A binder for this site on Doc toxin, the Death on curing protein from Hyphomicrobiales, has to cover a surface rich in arginine and lysine, spread over loops and short stretches of strand. These side chains are flexible and positively charged at the tip, but greasy along the stem, so a binder can pair with them or lie against them. The chemical problem is which to do where.

The target sequence is: MNETPPPRLKPRLKSAPRIRQIFWCNFPKDAQLPEFWKQRPVLVVSKTSKLNGCVTVLPITSKSQPDNHAAYLIKLLPSMQASWVICDYLTTIAVSRLSATDRICRLSQEEFNRVISLMWEYLPHPNH

The starting design, a helical minibinder of 75 residues, is: NEFEPVIRESRGIIRKAQRTQDKEPVLTQLDYLAQQDDETLVAISSRLADSLDDNATVDEVIAAGERLLAELEAQ

In silico complex, binder last:
Amino acid sequence: MNETPPPRLKPRLKSAPRIRQIFWCNFPKDAQLPEFWKQRPVLVVSKTSKLNGCVTVLPITSKSQPDNHAAYLIKLLPSMQASWVICDYLTTIAVSRLSATDRICRLSQEEFNRVISLMWEYLPHPNH
Amino acid sequence: NEFEPVIRESRGIIRKAQRTQDKEPVLTQLDYLAQQDDETLVAISSRLADSLDDNATVDEVIAAGERLLAELEAQ
Repeated sequence: MNETPPPRLKPRLKSAPRIRQIFWCNFPKDAQLPEFWKQRPVLVVSKTSKLNGCVTVLPITSKSQPDNHAAYLIKLLPSMQASWVICDYLTTIAVSRLSATDRICRLSQEEFNRVISLMWEYLPHPNH
Repeated sequence: NEFEPVIRESRGIIRKAQRTQDKEPVLTQLDYLAQQDDETLVAISSRLADSLDDNATVDEVIAAGERLLAELEAQ
């Protein structure tokens, strides 16, 4: 007996996501701790994107990260409380999980470069 | 012009970016417009954002902002 595939949902974004952009992400309802769950902001880290495709993201949380060496402290807006990018939590999700934020659109180039550097500490580097 | 409120807002953002030499507010404006419900705003802003390299300079980003204004004014 063949399993029924999950639904293909209509994208909520009007244009494809790009690197450094920040969106709301609806994480899967079947998540298991310590996986991320709920709707949370995510940072786009993959260059390839189509509205009907997938994208790789890092989650962002306002929960304090005192002993998490993979967390990078950022400030999304000057007036907002601190947030952390969890740089070792690479996840590839359907773009249809993403929706636009209200003007928190892109991490600064400087912070993005530091996030990517920290992420690579948790990934093997290819030779040459 | 139906885009006059967007033109006024964007012009202010571009002028501030010129004074401060900070490209990020202009990039944020392009990203914001690229997710609006208006097809013309999305088409123009997403194309201009796509034309910018990952390492685009302040001057290149401001030039894209000026092109946004020109294209919206031409509507």

Every structure and outcome here is computed, and none is measured. In the starting model, the binder's second helix runs across the site, with further contacts from the first and third helices and the loops. Each variant is made from the best design so far and compared with it.

The first mutation is p.Asp31Trp, in the binder's second helix. Asp31 forms a salt bridge with target Arg106, hydrogen-bonds to Gln21 and rests against Gln21 and Cys105. Once tryptophan is in the sequence, predicted affinity is far lower. The model finds no reliable placement for the binder, plausibly because a bulky neutral ring cannot stand in for a small carboxylate among these polar groups.

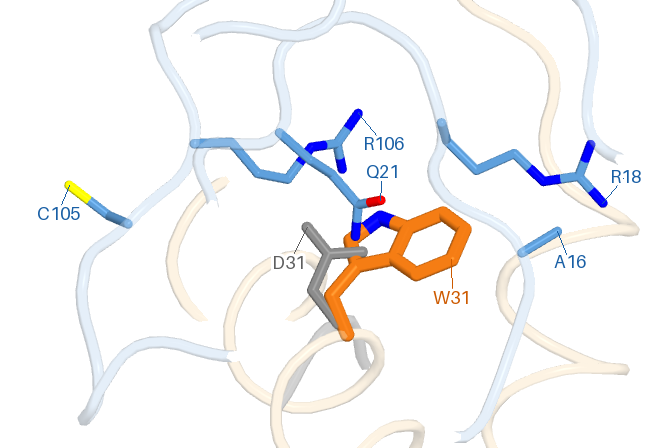
p.Asp31Trp near target Gln21, Cys105 and Arg106, with the old side chain gray, the new one orange and target residues blue. Dashes in these pictures mark polar contacts in a single prediction; only those that persist from model to model count as bonds in the text.

One turn along, p.Gln35Asn shortens a side chain that lies against target Leu13 and Ala100 and hydrogen-bonds to Ser15 and to the backbone of Lys14 and Ser15. The prediction places this variant far below the best design so far. Asn35 keeps only the bond to the Lys14 backbone. The amide is the same, so the likely problem is reach: one methylene shorter, it cannot serve the whole loop.

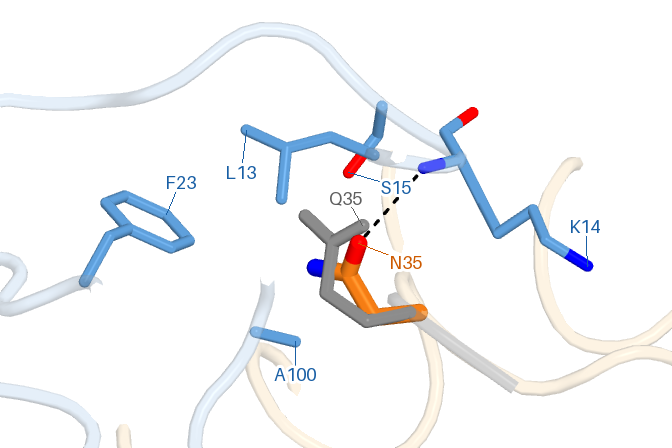
p.Gln35Asn with target Leu13, Lys14, Ser15 and Ala100.

Also in the second helix, p.Leu27Met replaces a branched side chain that leans on target Arg106. The change seems to hurt predicted binding badly. No dependable pose emerges, and the contacts do not explain why so mild an exchange costs so much.

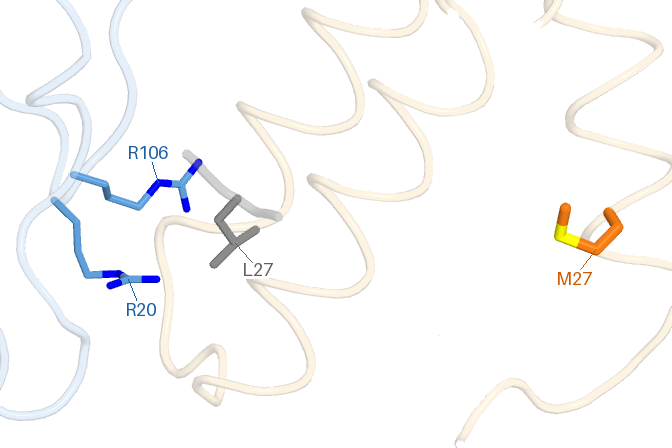
p.Leu27Met, laid onto the earlier design's pose, with target Arg20 and Arg106.

With p.Asp31Leu, the binder's partner for target Gln21 and Arg106 becomes a hydrocarbon of similar shape. This variant's modelled binding falls far short of the best design so far. Leu31 touches Arg18, Gln21 and Arg106 but makes neither the hydrogen bond nor the salt bridge. Binder Leu27 leaves Arg106, while backbone hydrogen bonds appear from Gln36 to target Lys14 and from Ala49 and Leu52 to Arg18. These apparently cannot replace the carboxylate.

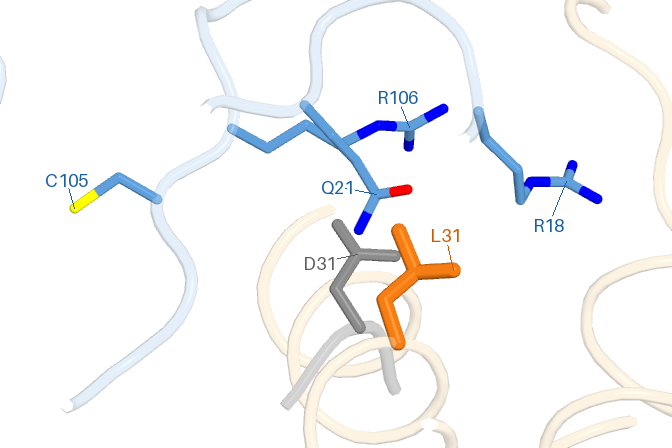
p.Asp31Leu with target Arg18, Gln21, Cys105 and Arg106.

In the third helix, p.Val42Phe enlarges a residue that sits against target Lys14. The expected effect is a much looser hold on the target. The binder has no trustworthy pose, perhaps because the ring needs more room than the space beside the lysine offers.

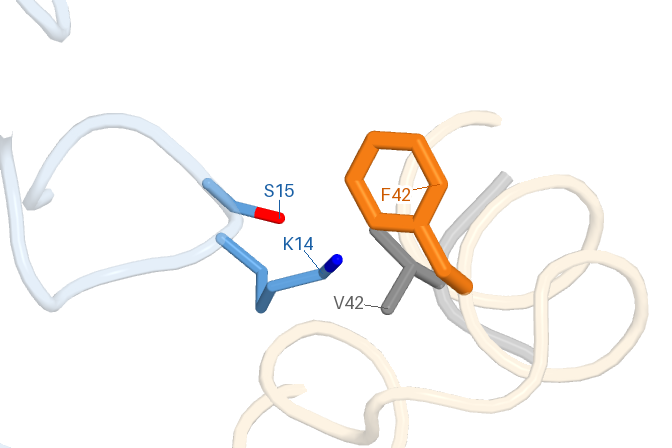
p.Val42Phe with target Lys14 and Ser15.

Back in the second helix, p.Tyr32Ile removes the aromatic ring that lies against target Arg103. With isoleucine in place, predicted affinity is about unchanged. Ile32 contacts Ile104 instead. Binder Glu9 and Gln29 lose their polar links to Arg103, and Gln35 loses touch with Ala100. The new hydrophobic contact may offset these losses, but the tyrosine stays.

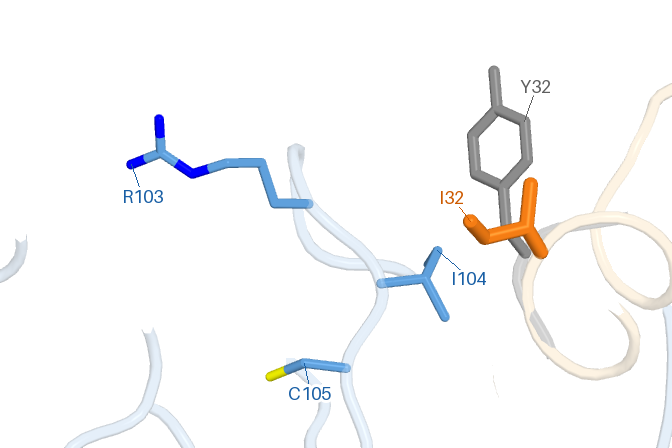
p.Tyr32Ile with target Arg103, Ile104 and Cys105.

At the same position, p.Tyr32Phe takes only the hydroxyl from the ring facing target Arg103. The calculation puts it roughly level with the best design so far. Phe32 lies against Arg103 just as tyrosine does, which suggests that the hydroxyl adds little. This variant is not kept either.

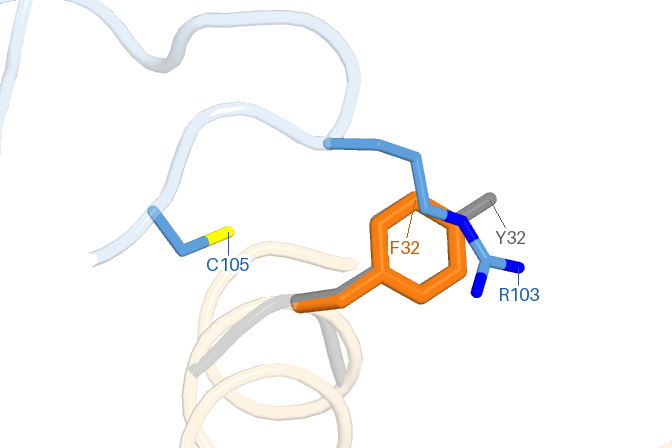
p.Tyr32Phe with target Arg103 and Cys105.

The mutation p.Ala34Met lengthens a second-helix residue whose only contact is a backbone hydrogen bond with target Ser15. The change seems to help predicted binding, and it is carried forward. Met34 settles against Ser15 and Arg18, where its flexible, nonpolar chain probably covers surface that alanine cannot reach. The gain comes even though binder Glu24 loses its salt bridge with Arg20, Leu27 leaves Arg106 and Asp54 leaves Ile19.

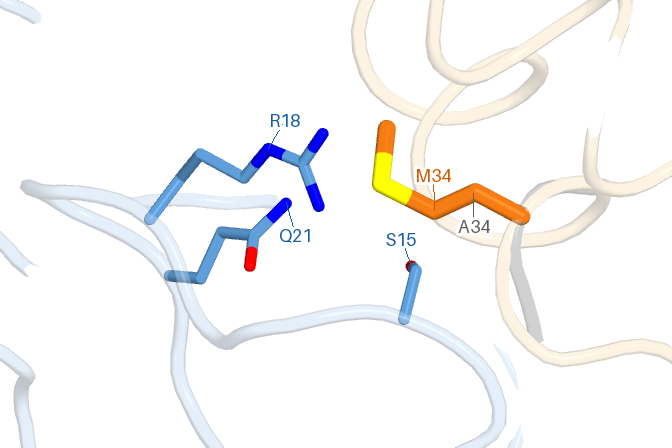
p.Ala34Met with target Ser15, Arg18 and Gln21.

In the first helix, p.Glu9Asp shortens the acid that forms a salt bridge with target Arg103. This variant's computed binding underperforms the best design so far, which now includes Met34. Asp9 has no lasting contact with the target, although binder Glu24 regains its bridge to Arg20. Glutamate's extra length is probably needed to span the gap. The bridge may not be the whole story, since p.Tyr32Ile loses it at no clear cost.

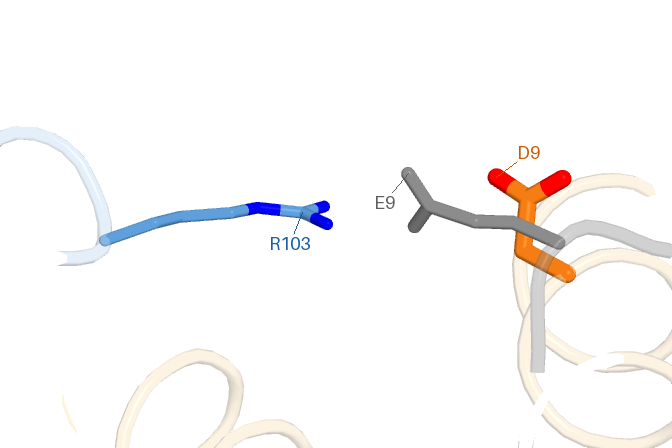
p.Glu9Asp with target Arg103.

The reverse exchange, p.Asp31Glu, lengthens the acid that still pairs with target Arg106 and hydrogen-bonds to Gln21. The modelled hold on the target becomes far looser. The binder cannot be placed with confidence. Since the charge is preserved, the inference is that this position also needs its carboxylate at a particular distance from the helix.

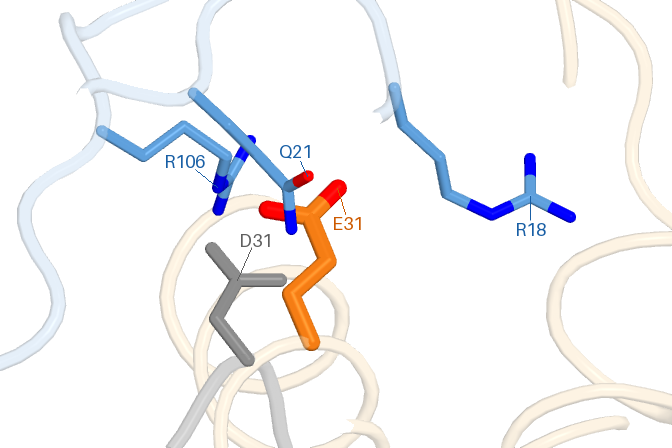
p.Asp31Glu with target Arg18, Gln21 and Arg106.

Another option there, p.Asp31Val, puts a small, branched hydrocarbon in place of the group bonded to target Gln21 and Arg106. Once valine is in the sequence, affinity is expected to be much lower. Again no convincing pose is found. Compactness alone appears insufficient, as valine can make neither of aspartate's polar interactions.

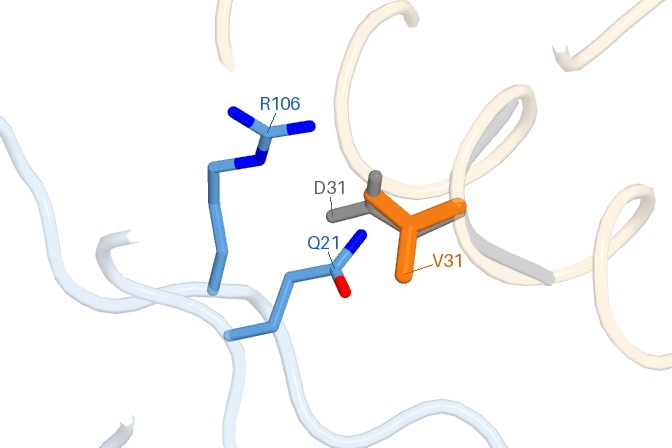
p.Asp31Val, laid onto the earlier design's pose, with target Gln21 and Arg106.

In the third helix, p.Val42Asp brings a negative charge to the spot where valine meets target Lys14. The prediction ranks it far below the best design so far. The complex has no settled arrangement, despite the apparent charge match. Together with the phenylalanine result, this suggests that the position needs a small nonpolar group, with binder Asp37 already pairing with the lysine's charge.

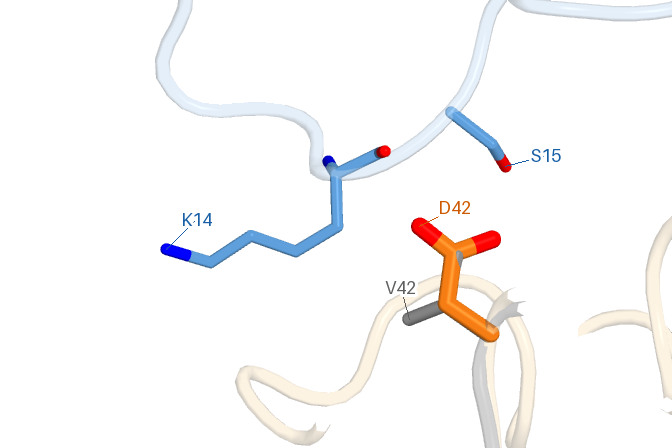
p.Val42Asp, laid onto the earlier design's pose, with target Lys14 and Ser15.

The mutation p.Asp31Leu now returns alongside Met34, again replacing the aspartate that engages target Gln21 and Arg106. The change appears to hurt modelled binding severely. This time there is not even a credible pose, so the added methionine does not seem to make the carboxylate dispensable.

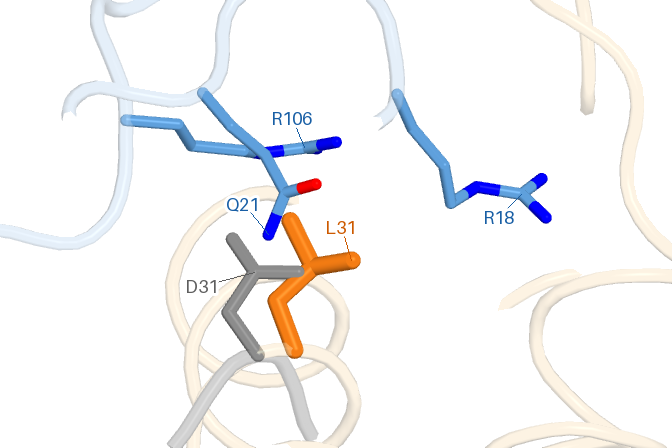
p.Asp31Leu with target Arg18, Gln21 and Arg106.

Near the start of the second helix, p.Glu24Asp shortens an acid that, in the current model, only grazes target Arg106 and Ser108. This variant's predicted binding outperforms the best design so far, and Asp24 is carried forward with Met34. The new residue merely brushes Cys105, so direct contacts do not explain the gain. Aspartate often sits well at the beginning of a helix, but that explanation is only a guess.

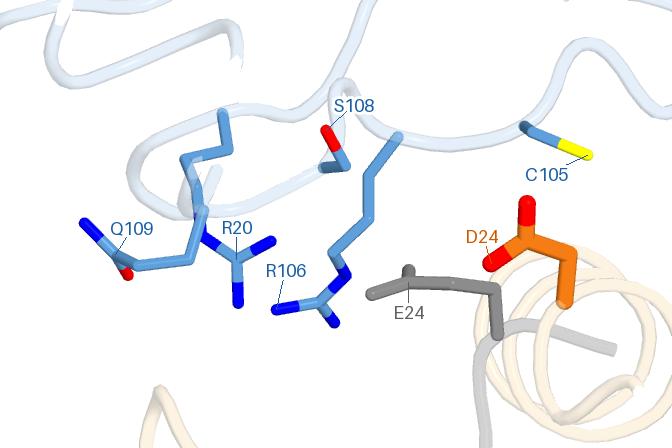
p.Glu24Asp with target Arg20, Cys105, Arg106 and Ser108.

In a binder loop, p.Asp54Phe replaces an acid that now forms a salt bridge with target Arg20 and rests against Gln109. The computed effect is a far looser hold. Phe54 lies against Ile19 and Phe112. Binder Asp24 takes over the pairing with Arg20, Leu27 meets Arg106 and Asp31 meets Cys105, while Thr28 loses Arg103. The likely reading is that the hydrophobic contacts and rearranged interface do not repay the loss of the loop's own salt bridge.

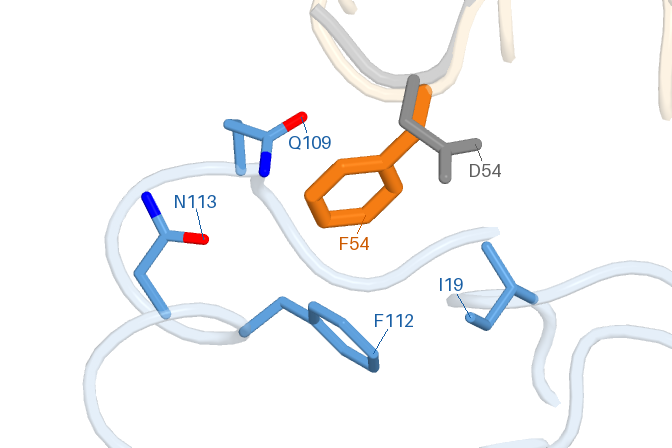
p.Asp54Phe, with the old binder laid onto the new pose, near target Ile19, Gln109 and Phe112.

With p.Tyr32Ser, the ring against target Arg103 gives way to a small polar side chain. Once serine is in the sequence, predicted affinity is far lower. Ser32 makes only glancing contact with Ile104. Binder Glu9 and Thr28 both lose Arg103 and Asp54 loses Gln109, although Ser46 gains a hydrogen bond to Ser15. Since isoleucine and phenylalanine are tolerated, the missing ingredient is probably nonpolar bulk.

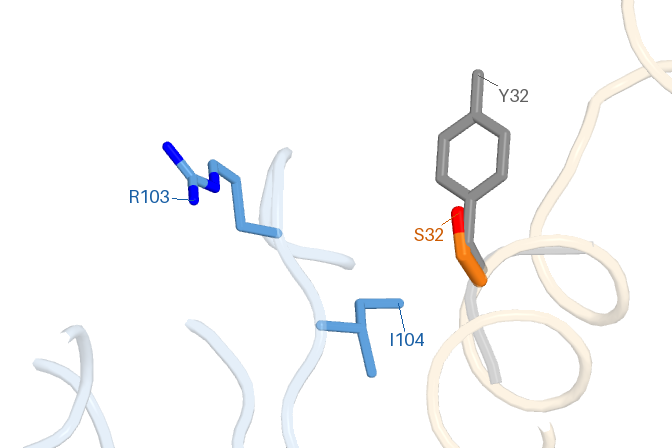
p.Tyr32Ser with target Arg103 and Ile104.

In the other direction, p.Tyr32Trp enlarges the ring that faces target Arg103. The model places it about level with the best design so far. Trp32 covers the same arginine and finds no new partner, so the extra area apparently adds little, and tyrosine is retained.

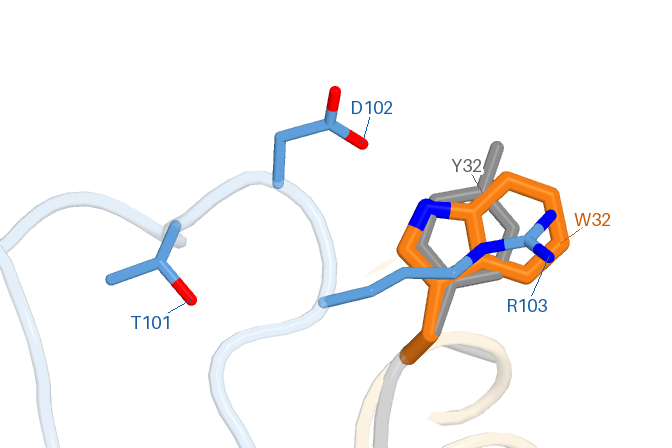
p.Tyr32Trp with target Thr101, Asp102 and Arg103.

The best design overall carries p.Ala34Met and p.Glu24Asp. It is predicted to bind far better than the starting design, and its interface is modelled with confidence.

Its sequence is: NEFEPVIRESRGIIRKAQRTQDKDPVLTQLDYLMQQDDETLVAISSRLADSLDDNATVDEVIAAGERLLAELEAQ

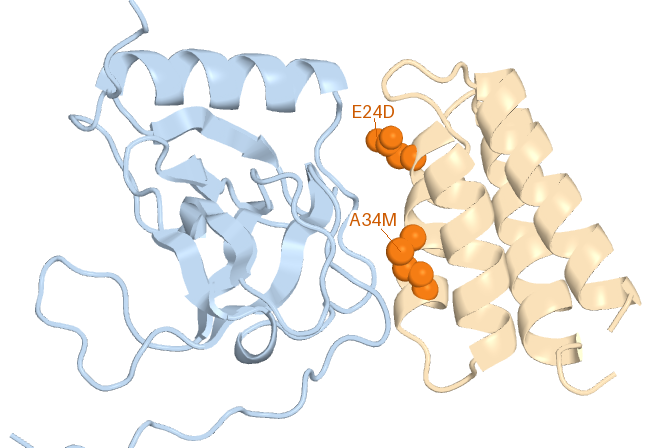
The final complex, with the target pale blue, the binder pale orange and the side chains changed by p.Glu24Asp and p.Ala34Met as orange spheres.

For this target, the predictions favor acids of the right length facing the basic residues, with nonpolar side chains packed beside them. At the center, binder Asp31 engages target Gln21 and Arg106, and tryptophan, leucine, valine and even glutamate all fare far worse. Gln35 needs its full reach to hydrogen-bond along the loop at target Lys14 and Ser15. Around them, binder Glu9 pairs with target Arg103, Asp54 with Arg20, Asp37 with Lys14 and Asp50 with Arg18, though the last two pairs are untested by mutation.

Among the nonpolar positions, the models favor methionine over alanine at binder position 34, against target Arg18, and the small valine at 42, against Lys14. Position 32 accepts any of the aromatic or bulky hydrophobic residues tried, near target Arg103 and Ile104, where binder Thr28 also meets Arg103 and Cys105. Aspartate is preferred to glutamate at 24, and leucine to methionine at 27, for reasons the contacts leave open. The changes to avoid, on these predictions, are trading Asp31 or Asp54 for hydrophobic bulk, shortening Glu9 or Gln35, shrinking position 32 to serine, and putting a ring or an acid at position 42.